# Varying a minibinder against precorrin-6x reductase

The target is precorrin-6x reductase from Rhodobacterales.

Target sequence: MILLLAGTTQARNLADHLGEAGIKAIVRMPEEAEPLEGVIAVEEVTAVIDASPACSDLTAESFALCEARGLPYLRFERAALRSRPGDMWQASDAEALATLIPEGARVTCSEPRLHDRITEGLPGRELYVLAGEVLSDQPTDWLVVFGTESHRELLEAARERSIHVAFLSCPPPPGATRREHLLDALEWAESHAMASGDLM

Starting binder sequence: SLMQRFRIAARLLAIMIKRGEPEEIEELQEEFVQSAEENGELEEAKGIEEEVVEEIAEEEADDEELGEALRPVMLDLLRKVRAR

In silico complex, binder last:
Amino acid sequence: MILLLAGTTQARNLADHLGEAGIKAIVRMPEEAEPLEGVIAVEEVTAVIDASPACSDLTAESFALCEARGLPYLRFERAALRSRPGDMWQASDAEALATLIPEGARVTCSEPRLHDRITEGLPGRELYVLAGEVLSDQPTDWLVVFGTESHRELLEAARERSIHVAFLSCPPPPGATRREHLLDALEWAESHAMASGDLM
Amino acid sequence: SLMQRFRIAARLLAIMIKRGEPEEIEELQEEFVQSAEENGELEEAKGIEEEVVEEIAEEEADDEELGEALRPVMLDLLRKVRAR
């Protein structure tokens, strides 16, 4: 049984295609309370695909469990959108944001989790959390996001409005296998399903 | 392996044909080409014969009608690979 850690649009797309390709998988949402170790044992999990949100605590936890149990682990995350000439897009970590974002700036955070992570480091800025998936008409000087692919429409709106974008980067676990393309992730999944007899 | 990727692509394209999703078909074909290039398999993929992808289309389609619809899509995929 493949365990798919979800919570992103790309994870939903991968889960749909696993089913269509005849690969047995269990999808786990980030809000589920059951300990991962228990799910792995009860469902007889033989491989883990981590398609959870960027900078999720689930990535570190799941990788450590896979290492401890000798289970194959894949980090599936789409490549970042490429900037165009004139884009004001910058990679950063939470501590460095104060160097990029001037005091008095109006800052929109793509989600509450991000807002919580950066608020302490950004005194004197006006921080807001996006109410939906679309940038409001209210003025915004900076948009802060985790990863680029999961926010395509938001980033395109920021580009059109000449809004600065800061991306919080979180490095993958050292030595973790990574795939950026759906077909590569599906090939990985099929190969491990064949080895364990998890094909339909 | 490269052959496994062609078979996975054929299965997905067959489903997209059944659903009438032409934009998704083109997107998957482009992703296939980009993946082959990034994995260092592009030159090997260019060498795959048309008869091989036609056979894959017949094998991965649920029925003969779908196989006939899938064949030109797989040949178009191979053409896009060779054009890169």
């Amino acid at each position: 049984m493949i365990l798919l850690l979800a919570g992103t649009t790309q994870a939903r797309n991968l889960a749909d295609h696993l089913g269509e390709a005849g690969i047995k998988a269990i999808v786990r949402m980030p809000e589920e309370a059951e300990p991962l170790e228990g799910v792995i044992a009860v469902e007889e999990v033989t491989a883990v695909i981590d398609a959870s949100p960027a900078c999720s605590d689930l990535t570190a936890e799941s990788f450590a469990l896979c290492e401890a149990r000798g289970l194959p682990y894949l980090r599936f995350e789409r490549a970042a959108l490429r900037s165009r000439p004139g884009d004001m897009w910058q990679a950063s970590d939470a501590e460095a944001l104060a160097t990029l974002i001037p005091e008095g700036a109006r800052v929109t955070c793509s989600e509450p989790r991000l807002h919580d992570r950066i608020t302490e480091g950004l005194p004197g800025r006006e921080l807001y959390v996006l109410a939906g998936e679309v940038l409001s008409d209210q003025p915004t000087d900076w948009l802060v996001v985790f990863g680029t692919e999961s926010h395509r429409e938001l980033l395109e709106a920021a580009r059109e409005r000449s809004i600065h974008v800061a991306f919080l980067s979180c490095p993958p676990p050292p030595g973790a296998t990574r795939r950026e393309h759906l077909l590569d992730a599906l090939e990985w999944a099929e190969s491990h399903a064949m080895a364990s007899g998890d094909l339909m | 392996s490269l052959m496994q990727r062609f078979r996975i692509a054929a299965r997905l394209l067959a489903i997209m044909i059944k659903r009438g999703e032409p934009e998704e078909i083109e997107e998957l074909q482009e992703e296939f080409v980009q993946s082959a290039e990034e994995n260092g398999e592009l030159e090997e993929a260019k060498g795959i014969e048309e008869e091989v992808v036609e056979e894959i289309a017949e094998e991965e389609a649920d029925d003969e009608e779908l196989g006939e619809a899938l064949r030109p899509v797989m040949l178009d995929l191979l053409r896009k690979v060779r054009a890169r």

Every structure and outcome here is a computer prediction, and none has been measured in the lab.

## Candidate 1: R19K

Arg19, on the binder's first helix, only grazes target Glu20. Swapping it for lysine makes predicted binding stronger, and this candidate becomes the parent, the design on which further mutations are made.

Lys19 holds no steady contact with the target in this model, while binder Leu28 and Ser35 stop resting against target Leu183 and His181, respectively. The contacts do not explain the gain.

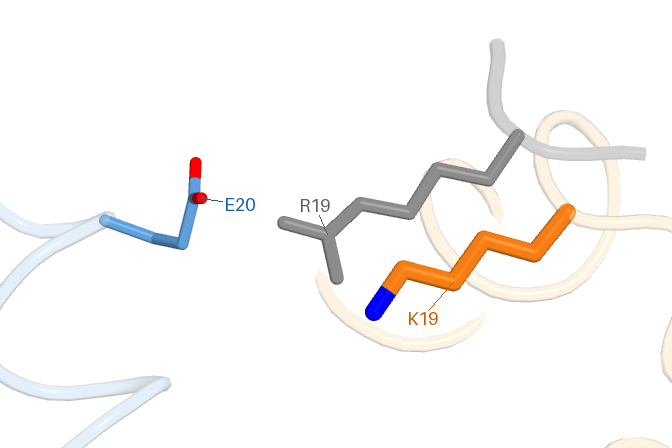
R19K beside target Glu20, with the old side chain in gray, the new one in orange and the target in blue. Here and below, any dashes link polar atoms that lie close in one sampled model; some don't hold up in repeat predictions, and the text doesn't count them.

## Candidate 2: Q4R+F32H

Binder Gln4, on the first helix, lies against target Glu187, and binder Phe32, on the second, lies against target Leu183. The pair of mutations is predicted to be deleterious, so the parent stays.

Arg4 hydrogen-bonds to target Ser191 and His32 still meets target Leu183, but binder Glu31 loses its hydrogen bond to the backbone of target Leu182. Polar histidine may be a poorer partner for leucine than phenylalanine is, though either mutation could be responsible.

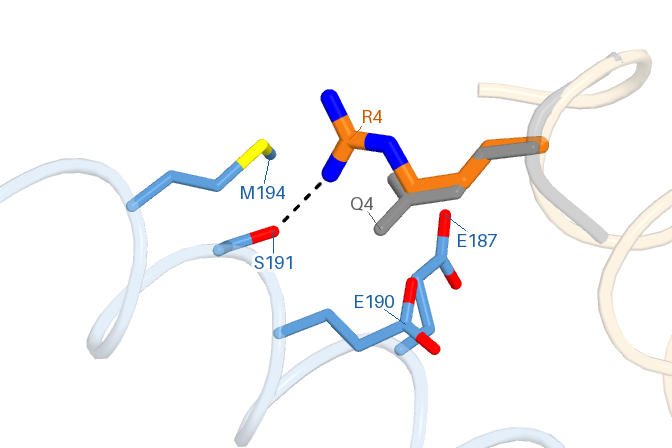
Q4R with target Glu187, Glu190, Ser191 and Met194.

## Candidate 3: A9M+M16K

On the binder's first helix, Ala9 scarcely reaches target Leu183, and Met16 has no lasting contact with the target. With both replaced, predicted binding is much stronger, and this becomes the parent.

Met9 settles against target Leu183, and Lys16 forms a salt bridge with target Glu20. Nearby, binder Arg11 gains a hydrogen bond to the backbone of target Ala21, and binder Leu12 shifts from target Leu186 to Glu20 and Ala21. Both the added nonpolar contact and the new charge pair could help, and this candidate cannot separate them.

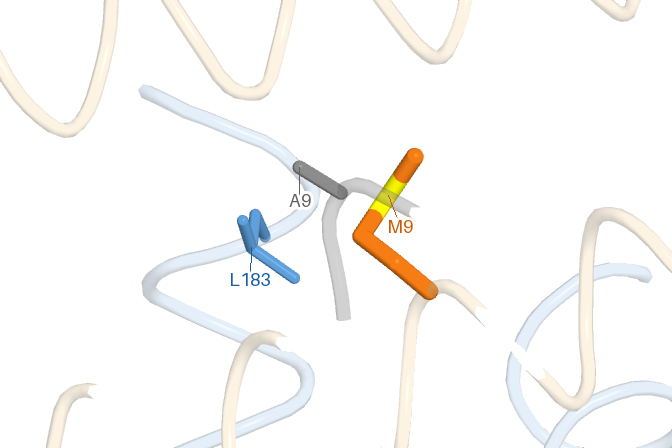
A9M beside target Leu183.

## Candidate 4: S35K+E38K

Two lysines go into the binder's second helix, where Ser35 hydrogen-bonds to target Asp184 and Glu38 both touches and hydrogen-bonds to target His181. Predicted binding is much weaker, and neither mutation is kept.

The binder can no longer be placed reliably on the target, so there are no new contacts to read. Lysine might seem a good match for an aspartate, but it is far longer than serine, and it cannot accept a hydrogen bond as glutamate can. The pair plausibly disrupts a closely fitted polar patch.

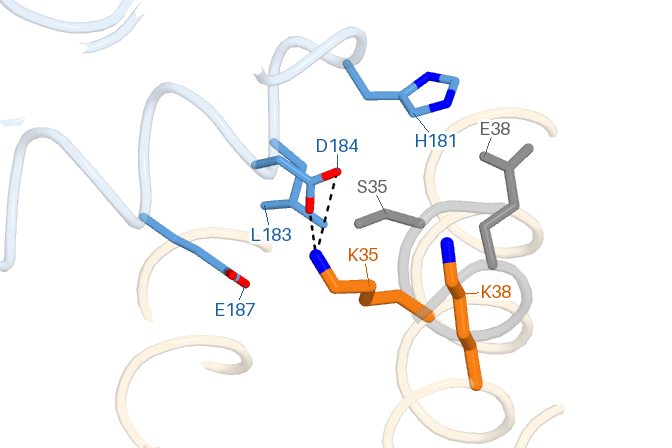
S35K+E38K with target His181, Leu183, Asp184 and Glu187.

## Candidate 5: M9A+E38D

Binder Met9, which rests on target Leu183, returns to alanine, and binder Glu38, a hydrogen-bond partner of target His181, is shortened by one carbon. The combination is predicted to be beneficial. It becomes the parent, now carrying M16K+R19K+E38D.

Ala9 still contacts target Leu183, and Asp38 keeps both the packing and the hydrogen bond with target His181. Binder Lys16 adds a hydrogen bond to target His17 and binder Leu28 regains target Leu183, although binder Glu21 comes near the like charge of target Glu20. The shorter acid may hold its partner with less flexibility to give up. Methionine at position 9 is evidently dispensable, which hints that Lys16 drove the gain in candidate 3.

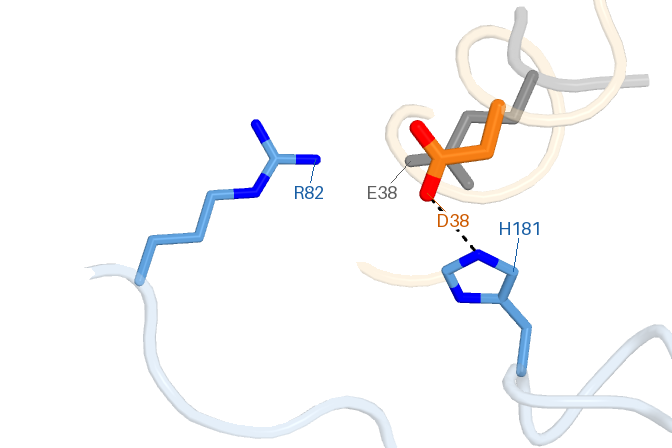
E38D with target Arg82 and His181.

## Candidate 6: I8H

Ile8, on the binder's first helix, nestles among target Leu186, Glu187 and Glu190. Histidine here is predicted to be strongly deleterious and is not carried forward.

No dependable arrangement of the complex emerges. Isoleucine probably suits this spot because it covers the leucine and the nonpolar stems of the glutamates, a job that a flat, polar ring would do poorly.

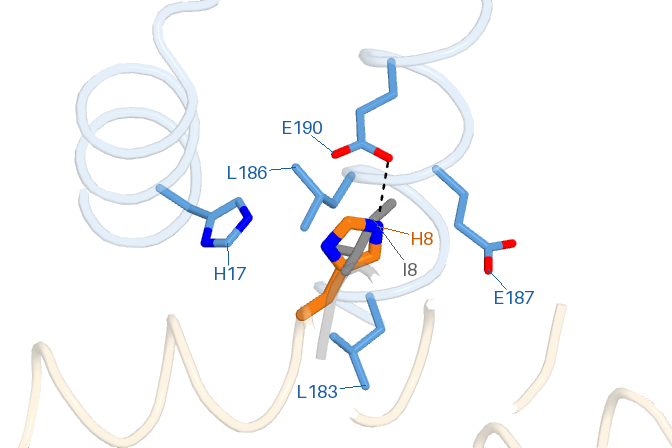
I8H among target His17, Leu183, Leu186, Glu187 and Glu190.

## Candidate 7: R11L+F32Y

Binder Arg11 links two stretches of the target, forming a salt bridge with Glu190 while touching Ala21 and hydrogen-bonding to its backbone. Binder Phe32 sits against target Leu183. Mutating both leaves predicted binding far weaker, and the parent stands.

The modelled placement is too uncertain to assign contacts. Leucine can supply neither of arginine's polar interactions, which is a likely cause, but the hydroxyl added at position 32 could also contribute.

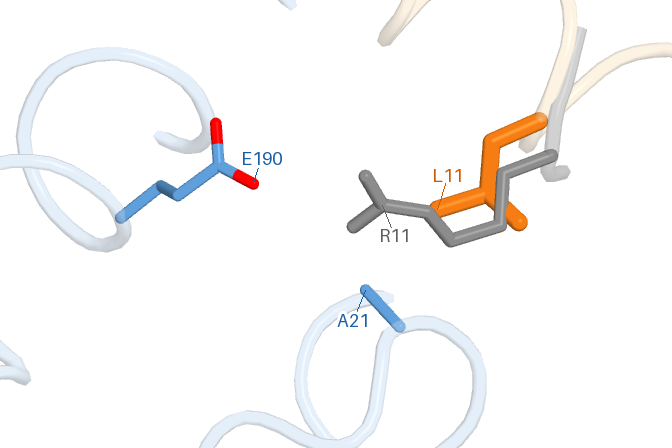
R11L with target Ala21 and Glu190.

## Candidate 8: R5W

Arg5, early in the binder's first helix, lies along target Leu183, Asp184 and Glu187 and forms salt bridges with both acids. Predicted binding falls sharply with tryptophan, so arginine stays.

This variant finds no convincing position on the target. Arginine offers a flexible nonpolar stem and a positive tip, which seem well matched to a leucine flanked by acids. A rigid, neutral indole gives up the charge pairing and may not fit the space.

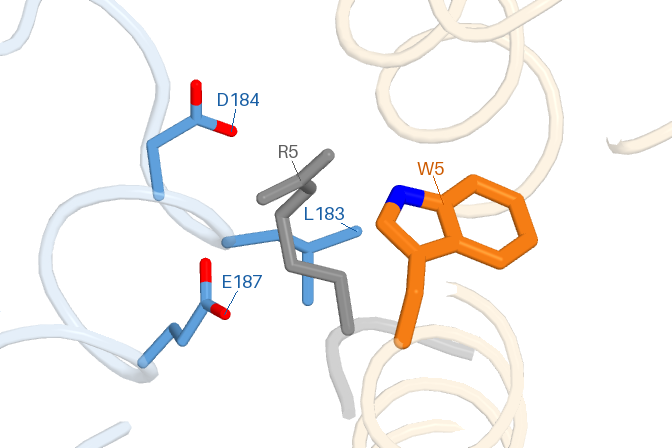
R5W, overlaid on the parent's pose, with target Leu183, Asp184 and Glu187.

## Candidate 9: K16N

Binder Lys16 hydrogen-bonds to target His17 and pairs with the charge of target Glu20. Changing it alone to asparagine makes predicted binding much weaker, and the parent keeps its lysine.

Asn16 has no stable partner on the target, probably because it is short and uncharged. Packing also shifts along the helix: binder Leu12 trades target Glu20 for Leu186, and binder Ala9 leaves target Leu183. This single mutation supports the idea that Lys16 matters in its own right.

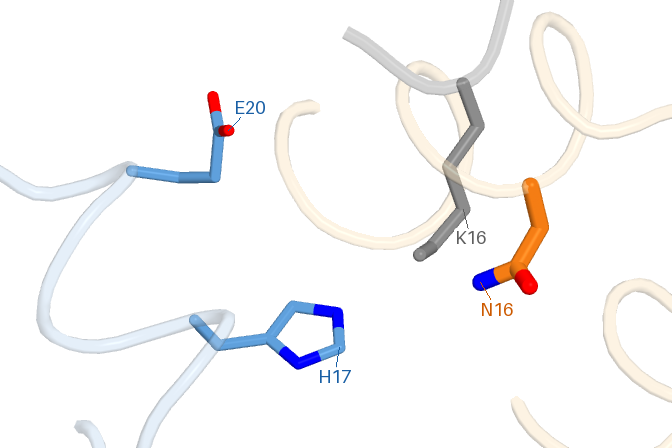
K16N with target His17 and Glu20.

## Candidate 10: I8D+R11I

Binder Ile8 fits against target Leu186, Glu187 and Glu190, and binder Arg11 spans target Ala21 and Glu190. The double mutation is predicted to be highly deleterious and is dropped.

The prediction yields no trustworthy complex. Aspartate would put a negative charge beside two target glutamates just as a neighbouring positive charge is removed. Repulsion is a reasonable explanation, though this pair alone cannot show each mutation's share.

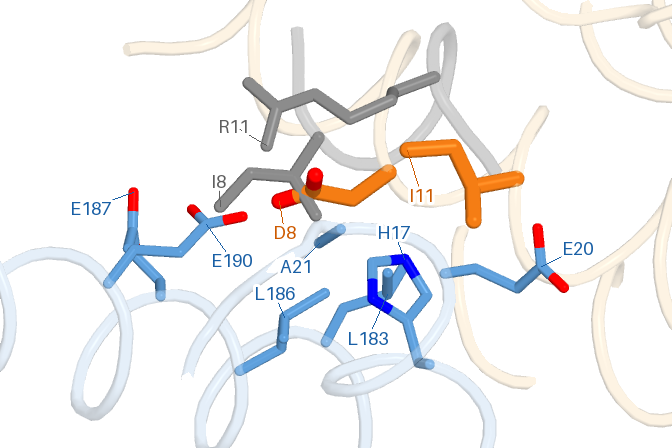
I8D+R11I with target residues including Ala21, Leu186, Glu187 and Glu190.

## Candidate 11: K16M+F32Y

Binder Lys16, the partner of target His17 and Glu20, goes back to methionine, while binder Phe32, on target Leu183, gains a hydroxyl. Predicted binding is weaker, and the parent is unchanged.

Met16 merely brushes target His17, so the missing salt bridge is a likely cost, although it is not isolated here. Tyr32 still lies against target Leu183. Because tyrosine can be accommodated, R11L looks the likelier source of trouble in candidate 7.

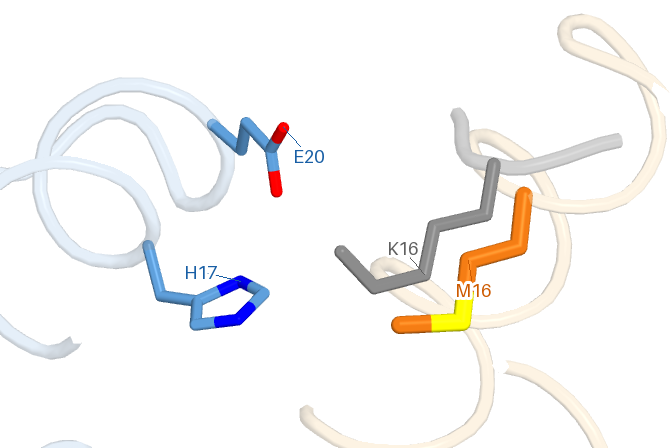
K16M with target His17 and Glu20.

## Candidate 12: R11N+K19Y

Two positive charges leave the binder's first helix. Arg11 engages target Ala21 and Glu190, and Lys19, in the current parent, forms a salt bridge with target Glu20. The result is much weaker predicted binding, and both mutations are set aside.

Asn11 only skims target Ala21, and Tyr19 makes no consistent contact. Binder Arg7 picks up a salt bridge with target Glu190, apparently without making up the loss. These acidic parts of the target seem to prefer long, positive side chains, though the two effects are entangled.

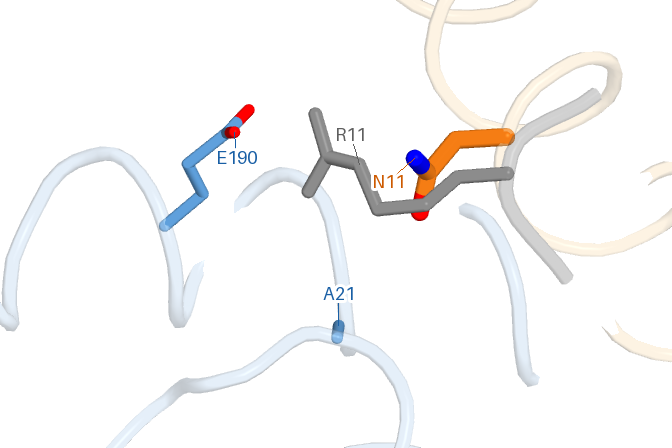
R11N with target Ala21 and Glu190.

## Candidate 13: S1K+Q34Y

Ser1, at the binder's amino terminus, hydrogen-bonds through its backbone to target Glu187. Gln34, on the binder's second helix, leans on target His181. Together the mutations are predicted to be strongly deleterious, so neither is adopted.

Lys1 lies against target Glu187 but comes close to the positive charge of target Arg179, and Tyr34 hardly meets target His181. Binder Arg5 and Ala9 also lose their packing with target Leu183. Charge repulsion, an ill-fitting aromatic ring or both could account for the drop.

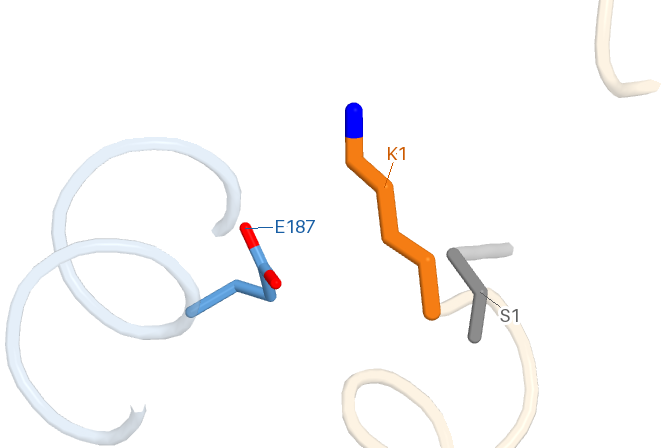
S1K beside target Glu187.

## Candidate 14: R11I

This time binder Arg11, with its salt bridge to target Glu190 and hydrogen bond to the backbone of target Ala21, is mutated alone. Predicted binding is far weaker with isoleucine, and the parent is retained.

Ile11 makes only glancing contact with target Glu20 and Ala21, and binder Arg5 and Ala9 slip off target Leu183. Replacing this arginine is thus enough for a large penalty, probably because its reach and polar tip are both needed. That fits the candidates carrying leucine or asparagine here. Unlike candidate 10, this variant can still be placed on the target, suggesting that I8D does further harm.

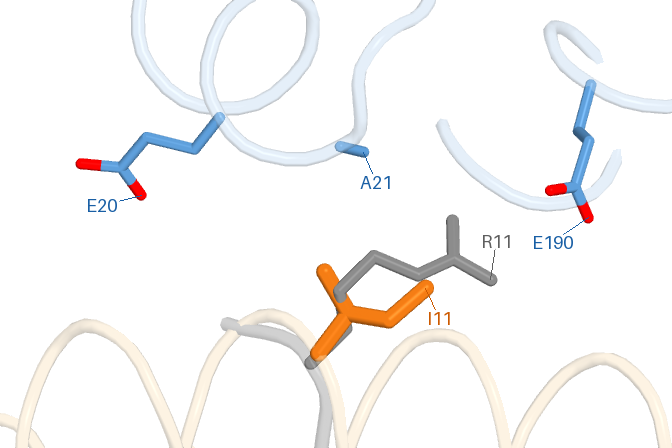
R11I with target Glu20, Ala21 and Glu190.

## Candidate 15: L28I+Q34M

On the binder's second helix, Leu28 touches target Leu183 and Gln34 touches target His181. The two mutations together are predicted to be neutral, and the parent stays.

Ile28 lightly contacts target His17, Leu182 and Leu183, while Met34 just reaches target His181. Binder Glu31 gains packing against target Leu182 and Leu183, which may offset the looser fit. Both positions appear to accept these similarly sized replacements, at least in combination.

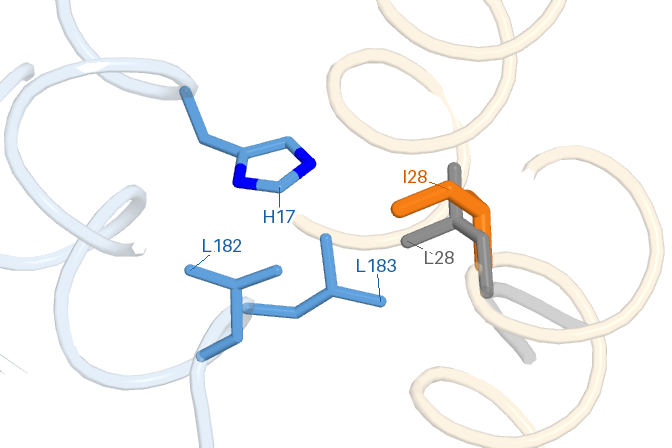
L28I with target His17, Leu182 and Leu183.

## Candidate 16: K19Q+E31L

Each of the replaced residues holds a salt bridge, binder Lys19 with target Glu20 and binder Glu31 with target Arg78. Predicted binding weakens greatly, and the pair is not kept.

Gln19 is left at the fringe of target Glu20, and Leu31 at the fringe of target Leu182 and Leu183. Binder Lys16 also loses its hydrogen bond to target His17. The faint nonpolar contact probably cannot repay the lost charge pairs, but which loss matters more is unresolved.

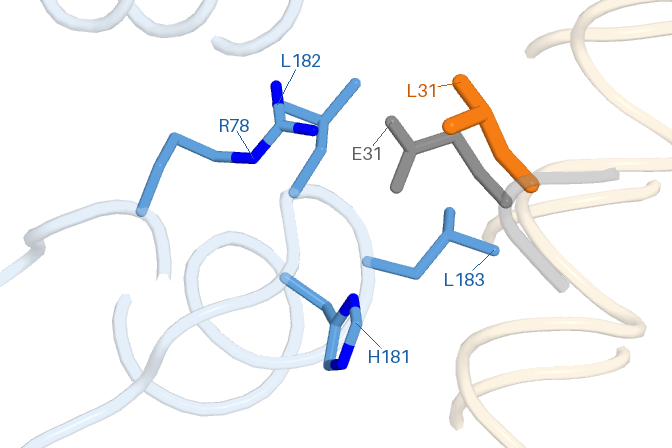
E31L with target Arg78, His181, Leu182 and Leu183.

## Candidate 17: S1R

Binder Ser1, whose backbone hydrogen-bonds to target Glu187, becomes arginine. Predicted binding is essentially unchanged, so serine remains.

Arg1 rests against target Glu187 and near target Arg179, much as Lys1 does in candidate 13. A flexible chain end may absorb such a change easily. Tolerance of a positive charge here points toward Q34Y as the costlier mutation in that candidate, although lysine and arginine are not identical.

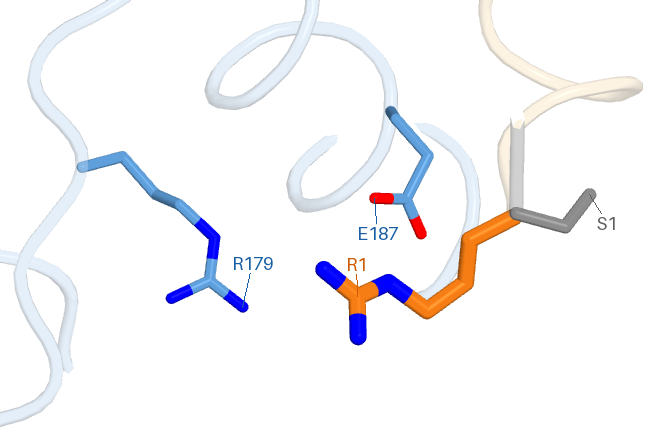
S1R with target Arg179 and Glu187.

## The best design and what the target wants

Candidate 5 ranks highest in the series. It differs from the start by M16K+R19K+E38D, and its predicted binding is much stronger, with a confidently modelled interface.

Final binder sequence: SLMQRFRIAARLLAIKIKKGEPEEIEELQEEFVQSAEDNGELEEAKGIEEEVVEEIAEEEADDEELGEALRPVMLDLLRKVRAR

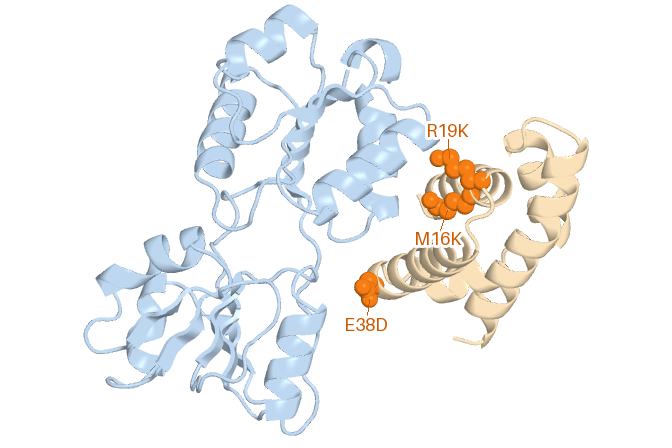
The final complex, with the target in pale blue, the binder in pale orange and the side chains that differ from the start as orange spheres.

The predictions favor a first helix that presents long, positive side chains to the target's acids. Binder Arg5 pairs with target Asp184 and Glu187, binder Arg11 with target Glu190 and the Ala21 backbone, and binder Lys16 and Lys19 with target Glu20. Amid these charges, nonpolar binder Ile8 covers target Leu186 and the neighbouring glutamates. Single mutations give the clearest support for Arg5, Ile8, Arg11 and Lys16.

On the second helix, the favored design places nonpolar Leu28 and Phe32 against target Leu183, where a small Ala9 from the first helix is sufficient. Binder Glu31 pairs with target Arg78, and compact, polar Ser35, Asp38 and Asn39 hydrogen-bond to the target's His181 and Asp184 patch. The evidence here is less direct, coming from paired mutations and modelled contacts.

The predictions argue against neutral replacements at binder positions 5, 11 and 16, and against polar or acidic side chains at 8. They also disfavor lysines at 35 and 38 together, removing the charges at 19 and 31 together, and possibly a bulky ring at 34. There is more latitude for arginine at the amino terminus and for similarly sized replacements at 28 and 34.